A binder for this site on a protein phosphatase from Actinomycetes faces a mixed chemical problem. The surface is built mostly of loops, where aromatic rings lie among acidic and basic side chains, and covering it means displacing water from polar groups that then need new partners. All structures and binding effects described here come from computation, not measurement.

Target sequence: MVTRIGPAPMADEPWNEIVGGLSMGGHWVRGGVPVVVRAEFDVVVSLFQREGHGPGTDVEHHYLNIPDRPLLPEQLDEVFRLAELTAGAVDSGRRVLVRCEYGYNRSGLVVAGALGRLGYPVADAIELVRRRRSEWALHNQAFVEYLTNGHPGPHSA

Starting binder, a helical protein of 65 residues: MKEEFERRKMYIVYLYKAGKLTDFEFAQSMSELKNFVYDNYPEESEEMSDIIYQTMHEVHKELKR

This is the structural model for those sequences.
């Protein structure tokens, strides 16, 4: 096992609720303690995955492995497909977790994209993610530009 | 090989501890260093990115104690 200690980031909670039905998180909490998801959510979207972190086998789980750096066009297409899926699940009253390794950039991109699909202006979505999750959320400027410029197809009308 | 990486990382830490960077600017500067690592040390980039995040978390915890 490669021990990649998720050092004690600023979060004590395993995830944070951004809006009703939509939570954001990482694989670690303070002290490097792993987050293990079981059946707390109806849908889990993972942009990083490690064995032993769940979710339970009965939980709808979508995985897309992307790097925490500028993305290829096809990776962006998949990110915004997951944002649309996430928004639809939330709109249907389902509980959704979006996670990546640390819960800053990759999960922030999908969550902010989903908020856009739910009708939030992009600036408000970014601010909400940063306020509810971490001031470090979406510190990757390329990801902010994807949200503001709409490089893949339209996010919302 | 890694001397430039360490120098740049520690300079960002220095600026942050000196009050010259906001919390967000600290994260942005480290993100730029991650991009440099990806471009220049692709074989080691995952490990070096983890070192950057560990540094960020440790320094932030120290400074905000």
């Amino acid at each position: 096992m490669v021990t990649r200690i998720g050092p004690a980031p600023m979060a004590d909670e395993p995830w944070n609720e951004i809006v009703g039905g939509l939570s954001m998180g990482g694989h670690w909490v303070r002290g490097g303690v792993p987050v293990v998801v079981r059946a707390e959510f109806d849908v889990v979207v993972s942009l990083f995955q490690r064995e032993g972190h769940g979710p339970g086998t009965d939980v709808e789980h979508h995985y897309l492995n992307i790097p925490d750096r500028p993305l290829l066009p096809e990776q962006l297409d998949e990110v915004f497909r997951l944002a649309e899926l996430t928004a639809g699940a939330v709109d249907s009253g389902r509980r959704v977790l979006v996670r990546c390794e640390y819960g800053y950039n990759r999960s922030g991109l999908v969550v902010a994209g989903a908020l856009g699909r739910l009708g939030y202006p992009v600036a408000d979505a970014i601010e909400l993610v940063r306020r509810r999750r971490s001031e470090w959320a979406l510190h990757n400027q390329a990801f902010v530009e994807y949200l503001t410029n709409g490089h893949p197809g339209p996010h919302s009308a | 090989m890694k001397e430039e990486f360490e120098r740049r990382k520690m300079y960002i830490v220095y600026l942050y501890k000196a009050g010259k960077l906001t919390d967000f600017e600290f994260a942005q500067s480290m993100s730029e260093l991650k991009n440099f690592v990806y471009d220049n040390y692709p074989e080691e980039s995952e490990e070096m990115s983890d070192i950057i995040y560990q540094t960020m978390h440790e320094v932030h915890k120290e400074l905000k104690r």

The first trial tries Asp50→Glu in binder helix 3, and predicted binding drops sharply. Asp50 sits near the like-charged Glu101 of the target, and the variant has no reliable bound pose. A longer side chain may bring the two acids closer together.

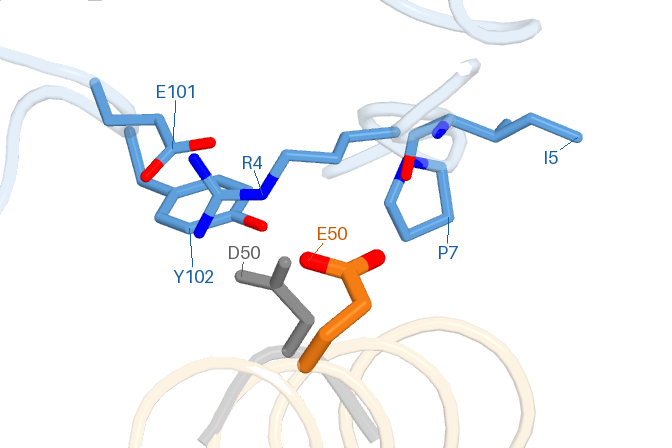
Asp50→Glu on the earlier pose, with the old side chain gray, the new one orange, and target residues including Arg4, Glu101 and Tyr102 blue. Throughout, dashed lines are the polar contacts of just the one model drawn; the description keeps to bonds found in a majority of the models.

In the Tyr38→Gly + Glu46→Tyr variant, modeled binding is much weaker than in the starting design. Tyr38, in binder helix 2, rests against target Arg69, while Glu46 in helix 3 has no steady partner. The variant cannot be placed with confidence. Glycine removes the ring and may loosen the helix, but either mutation could be responsible.

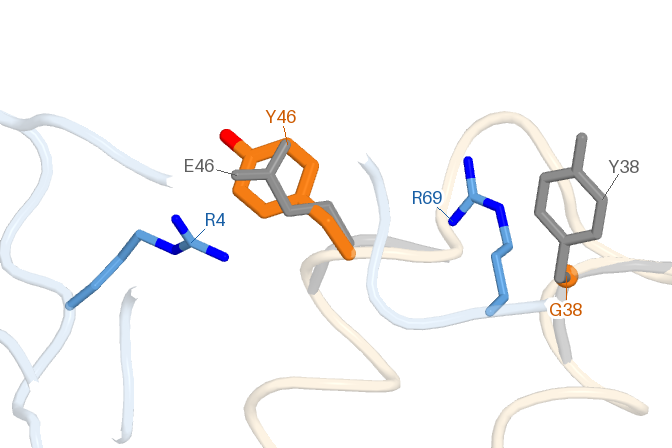
Tyr38→Gly + Glu46→Tyr on the earlier pose, with target Arg4 and Arg69.

When Gln54→Ile is modeled in helix 3, the complex is essentially unaffected. The glutamine only grazes target Ile5 and the isoleucine makes no lasting contact, so little seems to be at stake. The mutation is not kept.

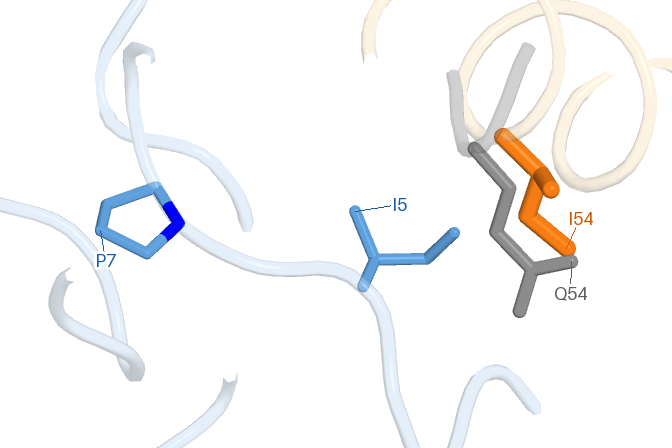
Gln54→Ile with target Ile5 and Pro7.

Trying Lys34→Glu in helix 2 lowers predicted binding steeply. The lysine forms a salt bridge with target Asp68 and a hydrogen bond with target His139. Reversing its charge probably turns attraction into repulsion, and no dependable pose emerges.

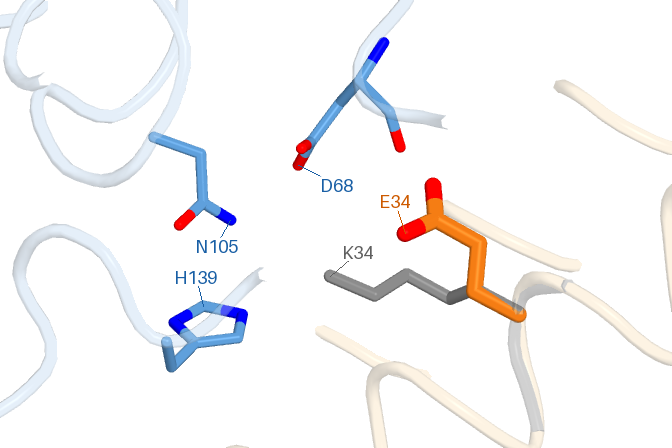
Lys34→Glu on the earlier pose, with target Asp68, Asn105 and His139.

The Glu46→Leu + Tyr53→Arg variant is predicted to bind far more weakly, and its placement is uncertain. Both positions are in helix 3. Glu46 has no stable contact, whereas Tyr53 hydrogen-bonds to target Asp68 and Asn105 and nestles against target Tyr102, Tyr104 and His139. Losing the tyrosine is the likelier cause, though this trial cannot separate the two.

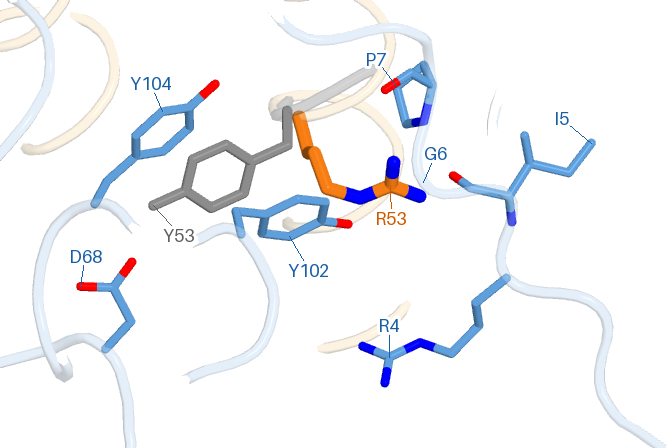
Tyr53→Arg on the earlier pose, with target residues including Asp68, Tyr102 and Tyr104.

Modeling Asn35→Trp in helix 2 destabilizes the complex. The asparagine skims target Arg69 and Pro70; the tryptophan presses on both and reaches target Asn140 and Ala142, while binder Asp39 gains a salt bridge to Arg69. However, binder Tyr53 loses its hydrogen bond to target Asn105, and binder His57 loses its packing against target Tyr102. The bulky ring may gain local contact at the expense of the fit along helix 3.

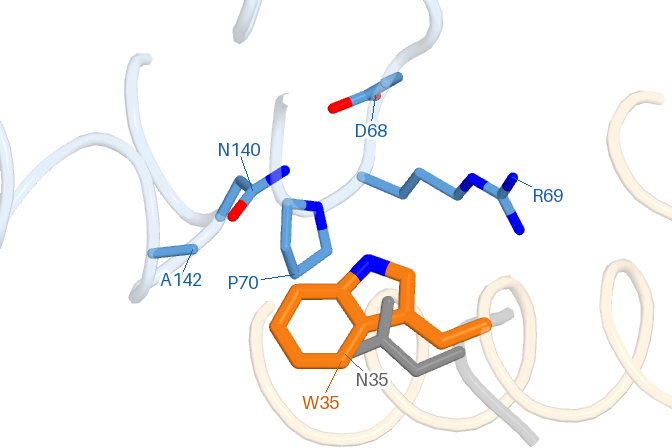
Asn35→Trp with target Asp68, Arg69, Pro70, Asn140 and Ala142.

With Tyr53→Asp, computed binding falls a long way, leaving no trustworthy pose. Aspartate likely cannot fill the space among the target's aromatic rings, and it puts a negative charge where the tyrosine hydrogen-bonds to target Asp68.

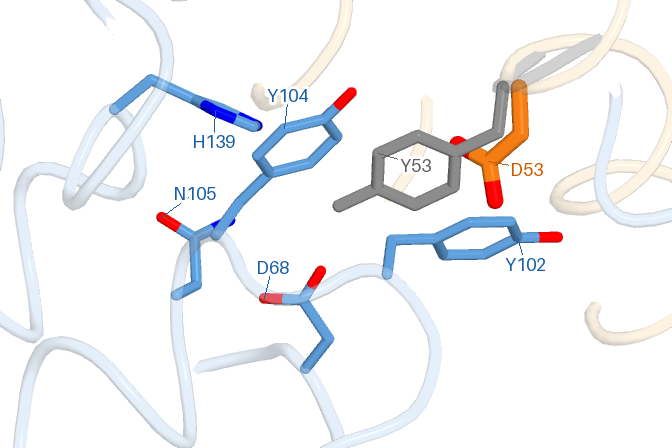
Tyr53→Asp on the earlier pose, with target Asp68, Tyr102, Tyr104, Asn105 and His139.

In the Tyr38→His variant, predicted binding is weaker than in the best design so far, still the starting sequence. Both rings lie against target Arg69, so the contacts alone do not explain the loss. The smaller imidazole may offer a poorer surface for arginine's flat, positive guanidinium group.

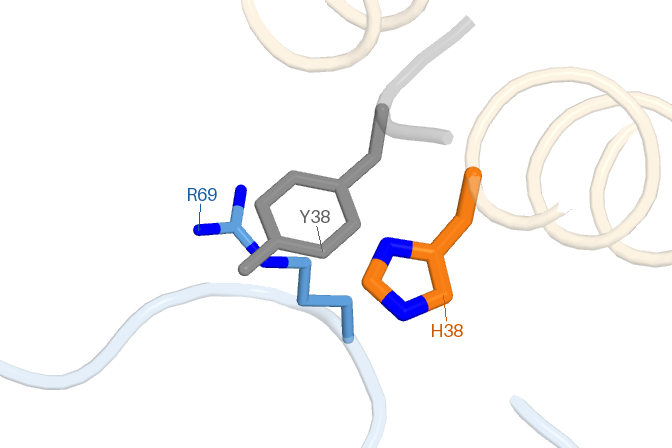
Tyr38→His with target Arg69.

When Lys34→Arg is modeled, the complex is stabilized, and this becomes the best design so far. Arginine retains the salt bridge to target Asp68 and the hydrogen bond to target His139. Since the partners are unchanged, the gain may come from geometry, with the broad guanidinium spanning them more comfortably than a single amine.

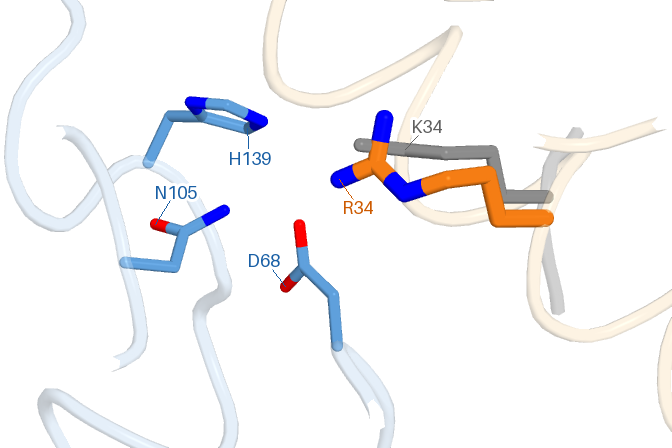
Lys34→Arg with target Asp68, Asn105 and His139.

The next trial tries Arg34→His, and binding drops heavily, per the model, with no well-defined pose. Histidine is shorter and mostly neutral, so it probably cannot replace arginine's salt bridge to target Asp68.

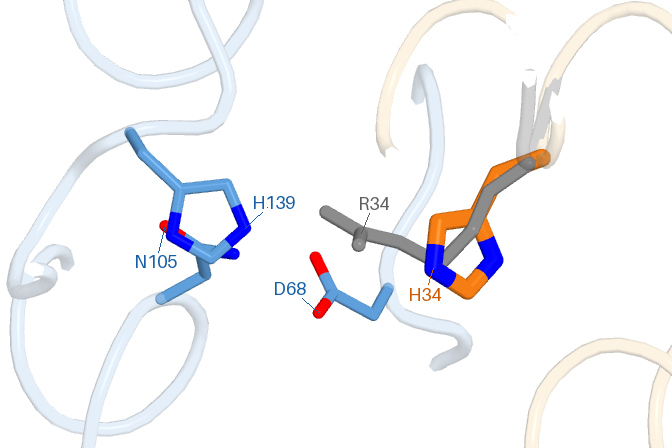
Arg34→His with target Asp68, Asn105 and His139.

The Ala27→Pro + His57→Asp variant is expected to bind much more weakly than the best design so far and finds no convincing placement. Ala27 in helix 2 touches target Trp136 and His139. His57 in helix 3 fits against target Ala8, Pro9, Tyr102, Tyr104 and Trp136 and hydrogen-bonds to Tyr104. Proline can distort a helix and aspartate gives up the ring, so either could do the damage.

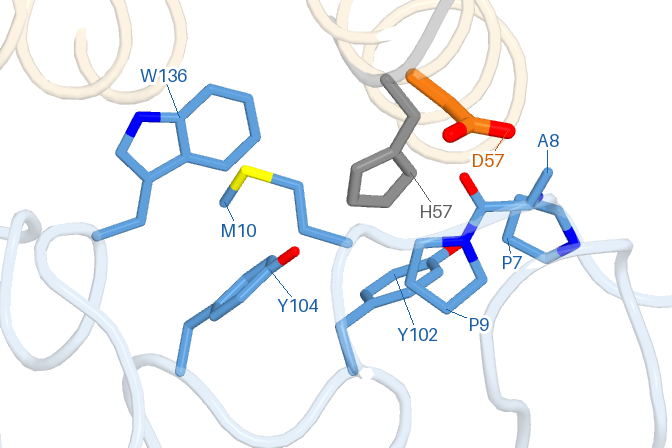
His57→Asp on the earlier pose, with target residues including Pro9, Tyr104 and Trp136.

Modeling Phe26→Tyr in helix 2 greatly destabilizes the complex and leaves its pose in doubt. The phenylalanine leans on target Trp136, and tyrosine adds only a hydroxyl. That group might be crowded or buried without a partner, but the contacts do not reveal why the cost is so large.

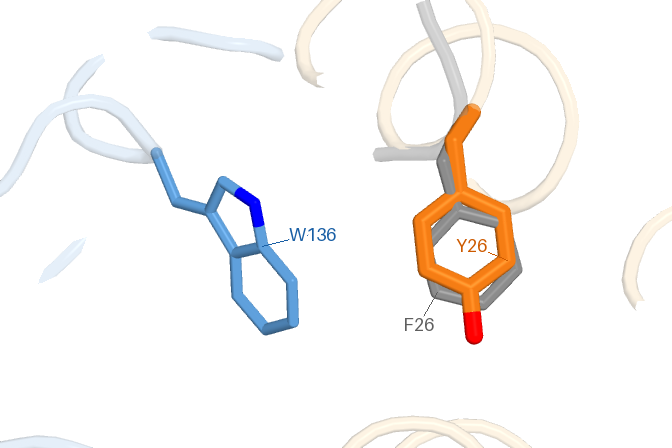
Phe26→Tyr on the earlier pose, with target Trp136.

With Tyr38→Trp, predicted binding holds about steady, and the tyrosine stays. Tryptophan also rests on target Arg69. Together with the histidine result, this suggests that a large, electron-rich ring suits the position, with no clear benefit beyond tyrosine.

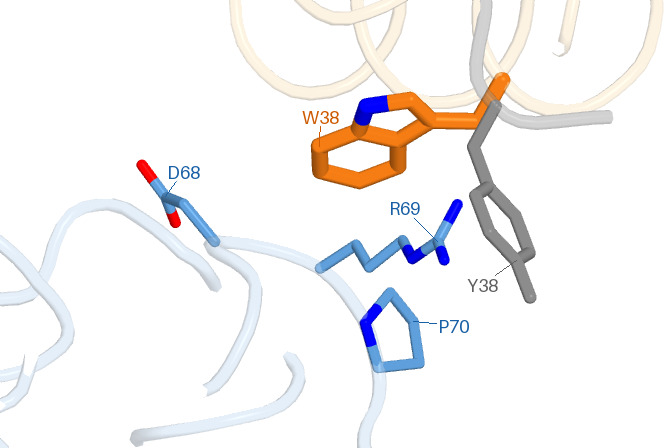
Tyr38→Trp with target Asp68, Arg69 and Pro70.

In the Ala27→Leu + Glu58→Ile variant, computed binding is stronger, and both mutations are carried forward. Leucine meets target Trp136 and His139 as alanine does, plausibly with more nonpolar surface. Position 58 in helix 3 has no steady target contact before or after.

The surrounding contacts also shift. Binder Arg34 and Tyr38 gain packing against target Asp68 and Pro67, respectively, and binder Asp39 forms a salt bridge with target Arg69. Binder Asp23 escapes the like charge of target Glu135 but loses a backbone hydrogen bond to target Trp136, and binder Phe24 leaves target Arg130. Neither mutation can be credited alone.

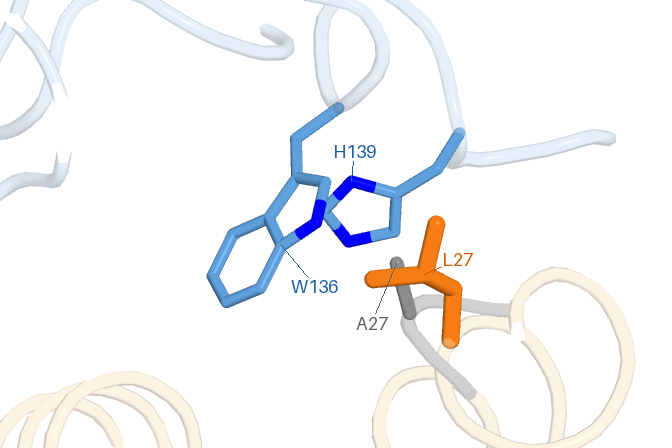
Ala27→Leu with target Trp136 and His139.

When Ser31→Gln is modeled in helix 2, the complex gains stability, and the mutation is kept. Serine scarcely reaches target His139 and Asn140. Glutamine hydrogen-bonds to the target's Asp68 backbone and to its Asn105, and lies against Asn140, while binder His57 picks up contact with target Met10. The longer side chain appears to carry its amide to polar partners beyond serine's reach.

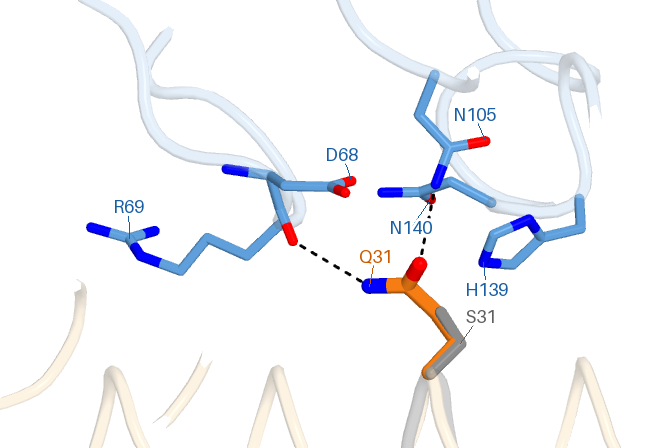
Ser31→Gln with target Asp68, Arg69, Asn105, His139 and Asn140.

Trying Tyr53→Lys sends predicted binding far down, with no secure pose. Lysine could in principle pair with target Asp68, but it lacks the ring that meets target Tyr102, Tyr104 and His139. Both charges fare badly here, which suggests that the site favors tyrosine's combination of ring and hydroxyl.

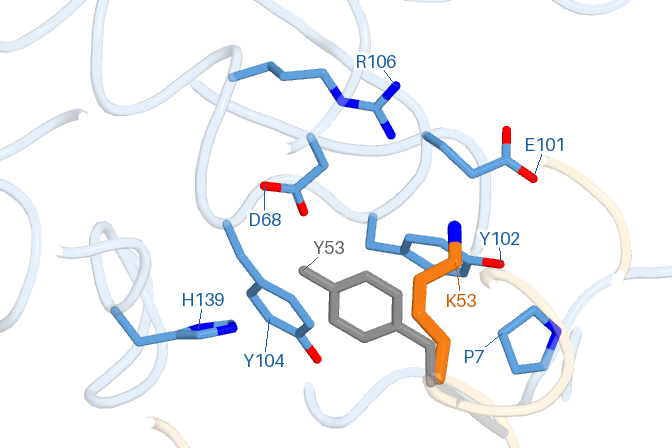
Tyr53→Lys on the earlier pose, with target residues including Asp68, Tyr102, Tyr104 and His139.

In the Arg34→Lys + His60→Thr variant, modeled binding is far weaker than in the best design so far, and the binder sits differently. Position 34 leaves target Asp68 and His139 to form a salt bridge with target Glu101, touching the target's Tyr102 and approaching its like-charged Arg106. His60 in helix 3 covers target Met10 and Trp136, whereas threonine only brushes target Ala8. Lysine supports the original pose in the starting design, which casts suspicion on the loss of His60 without isolating it.

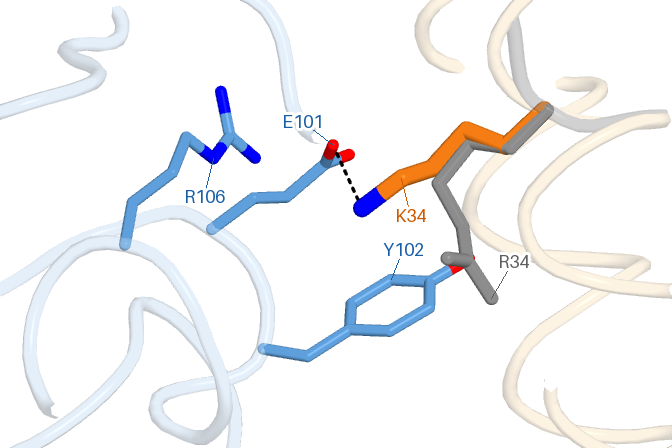
Arg34→Lys with the earlier binder superimposed, beside target Glu101, Tyr102 and Arg106.

Modeling Arg34→Gly + Lys61→Val strongly destabilizes the complex and also changes the pose. Neither new residue keeps a steady hold on the target. Lys61 in helix 3 has only a glancing contact with target Ala8 to lose, so removing arginine's links to target Asp68 and His139 is the more plausible cause.

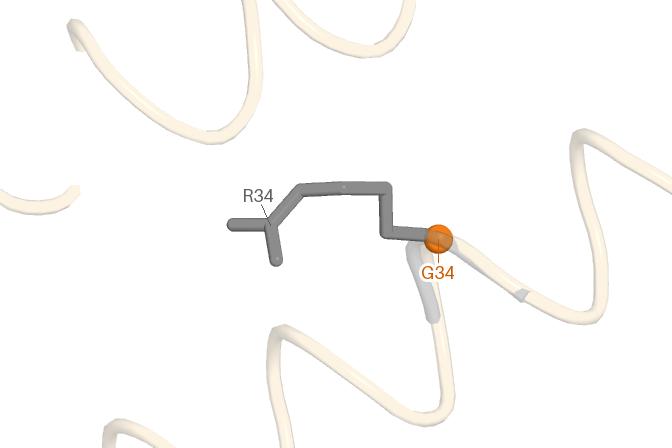
Arg34→Gly with the earlier binder superimposed and no target residues drawn.

The best design overall carries Ala27→Leu + Ser31→Gln + Lys34→Arg + Glu58→Ile. It is predicted to bind far better than the starting design, and its interface is modeled with confidence.

Final sequence: MKEEFERRKMYIVYLYKAGKLTDFEFLQSMQELRNFVYDNYPEESEEMSDIIYQTMHIVHKELKR

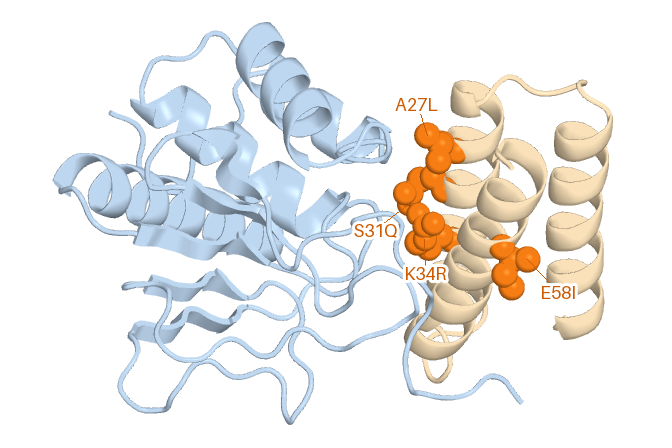
The whole final complex, with the target pale blue, the binder pale orange and the mutated side chains as orange spheres.

The predictions favor a binder whose second and third helices converge on target Asp68, Asn105 and His139. On binder helix 2, that means a long cation at 34, preferably arginine, a glutamine amide at 31, and tyrosine or tryptophan at 38 against target Arg69. They also favor phenylalanine at 26 and a nonpolar side chain at 27, although the benefit of leucine there is seen only together with Ile58.

On binder helix 3, they favor tyrosine at 53 for both packing and hydrogen bonding, and the short aspartate at 50, which in the final model forms salt bridges with target Arg4 and Arg50. Histidines at 57 and 60 cover target Met10 and Trp136 and appear worth keeping, though each is changed only in a double mutant. The predictions argue against an acidic or short residue at 34, a charge at 53, a longer acid at 50, a hydroxyl on the ring at 26, a smaller side chain at 38 and tryptophan's bulk at 35. Less directly, they also disfavor glycine or proline within helix 2.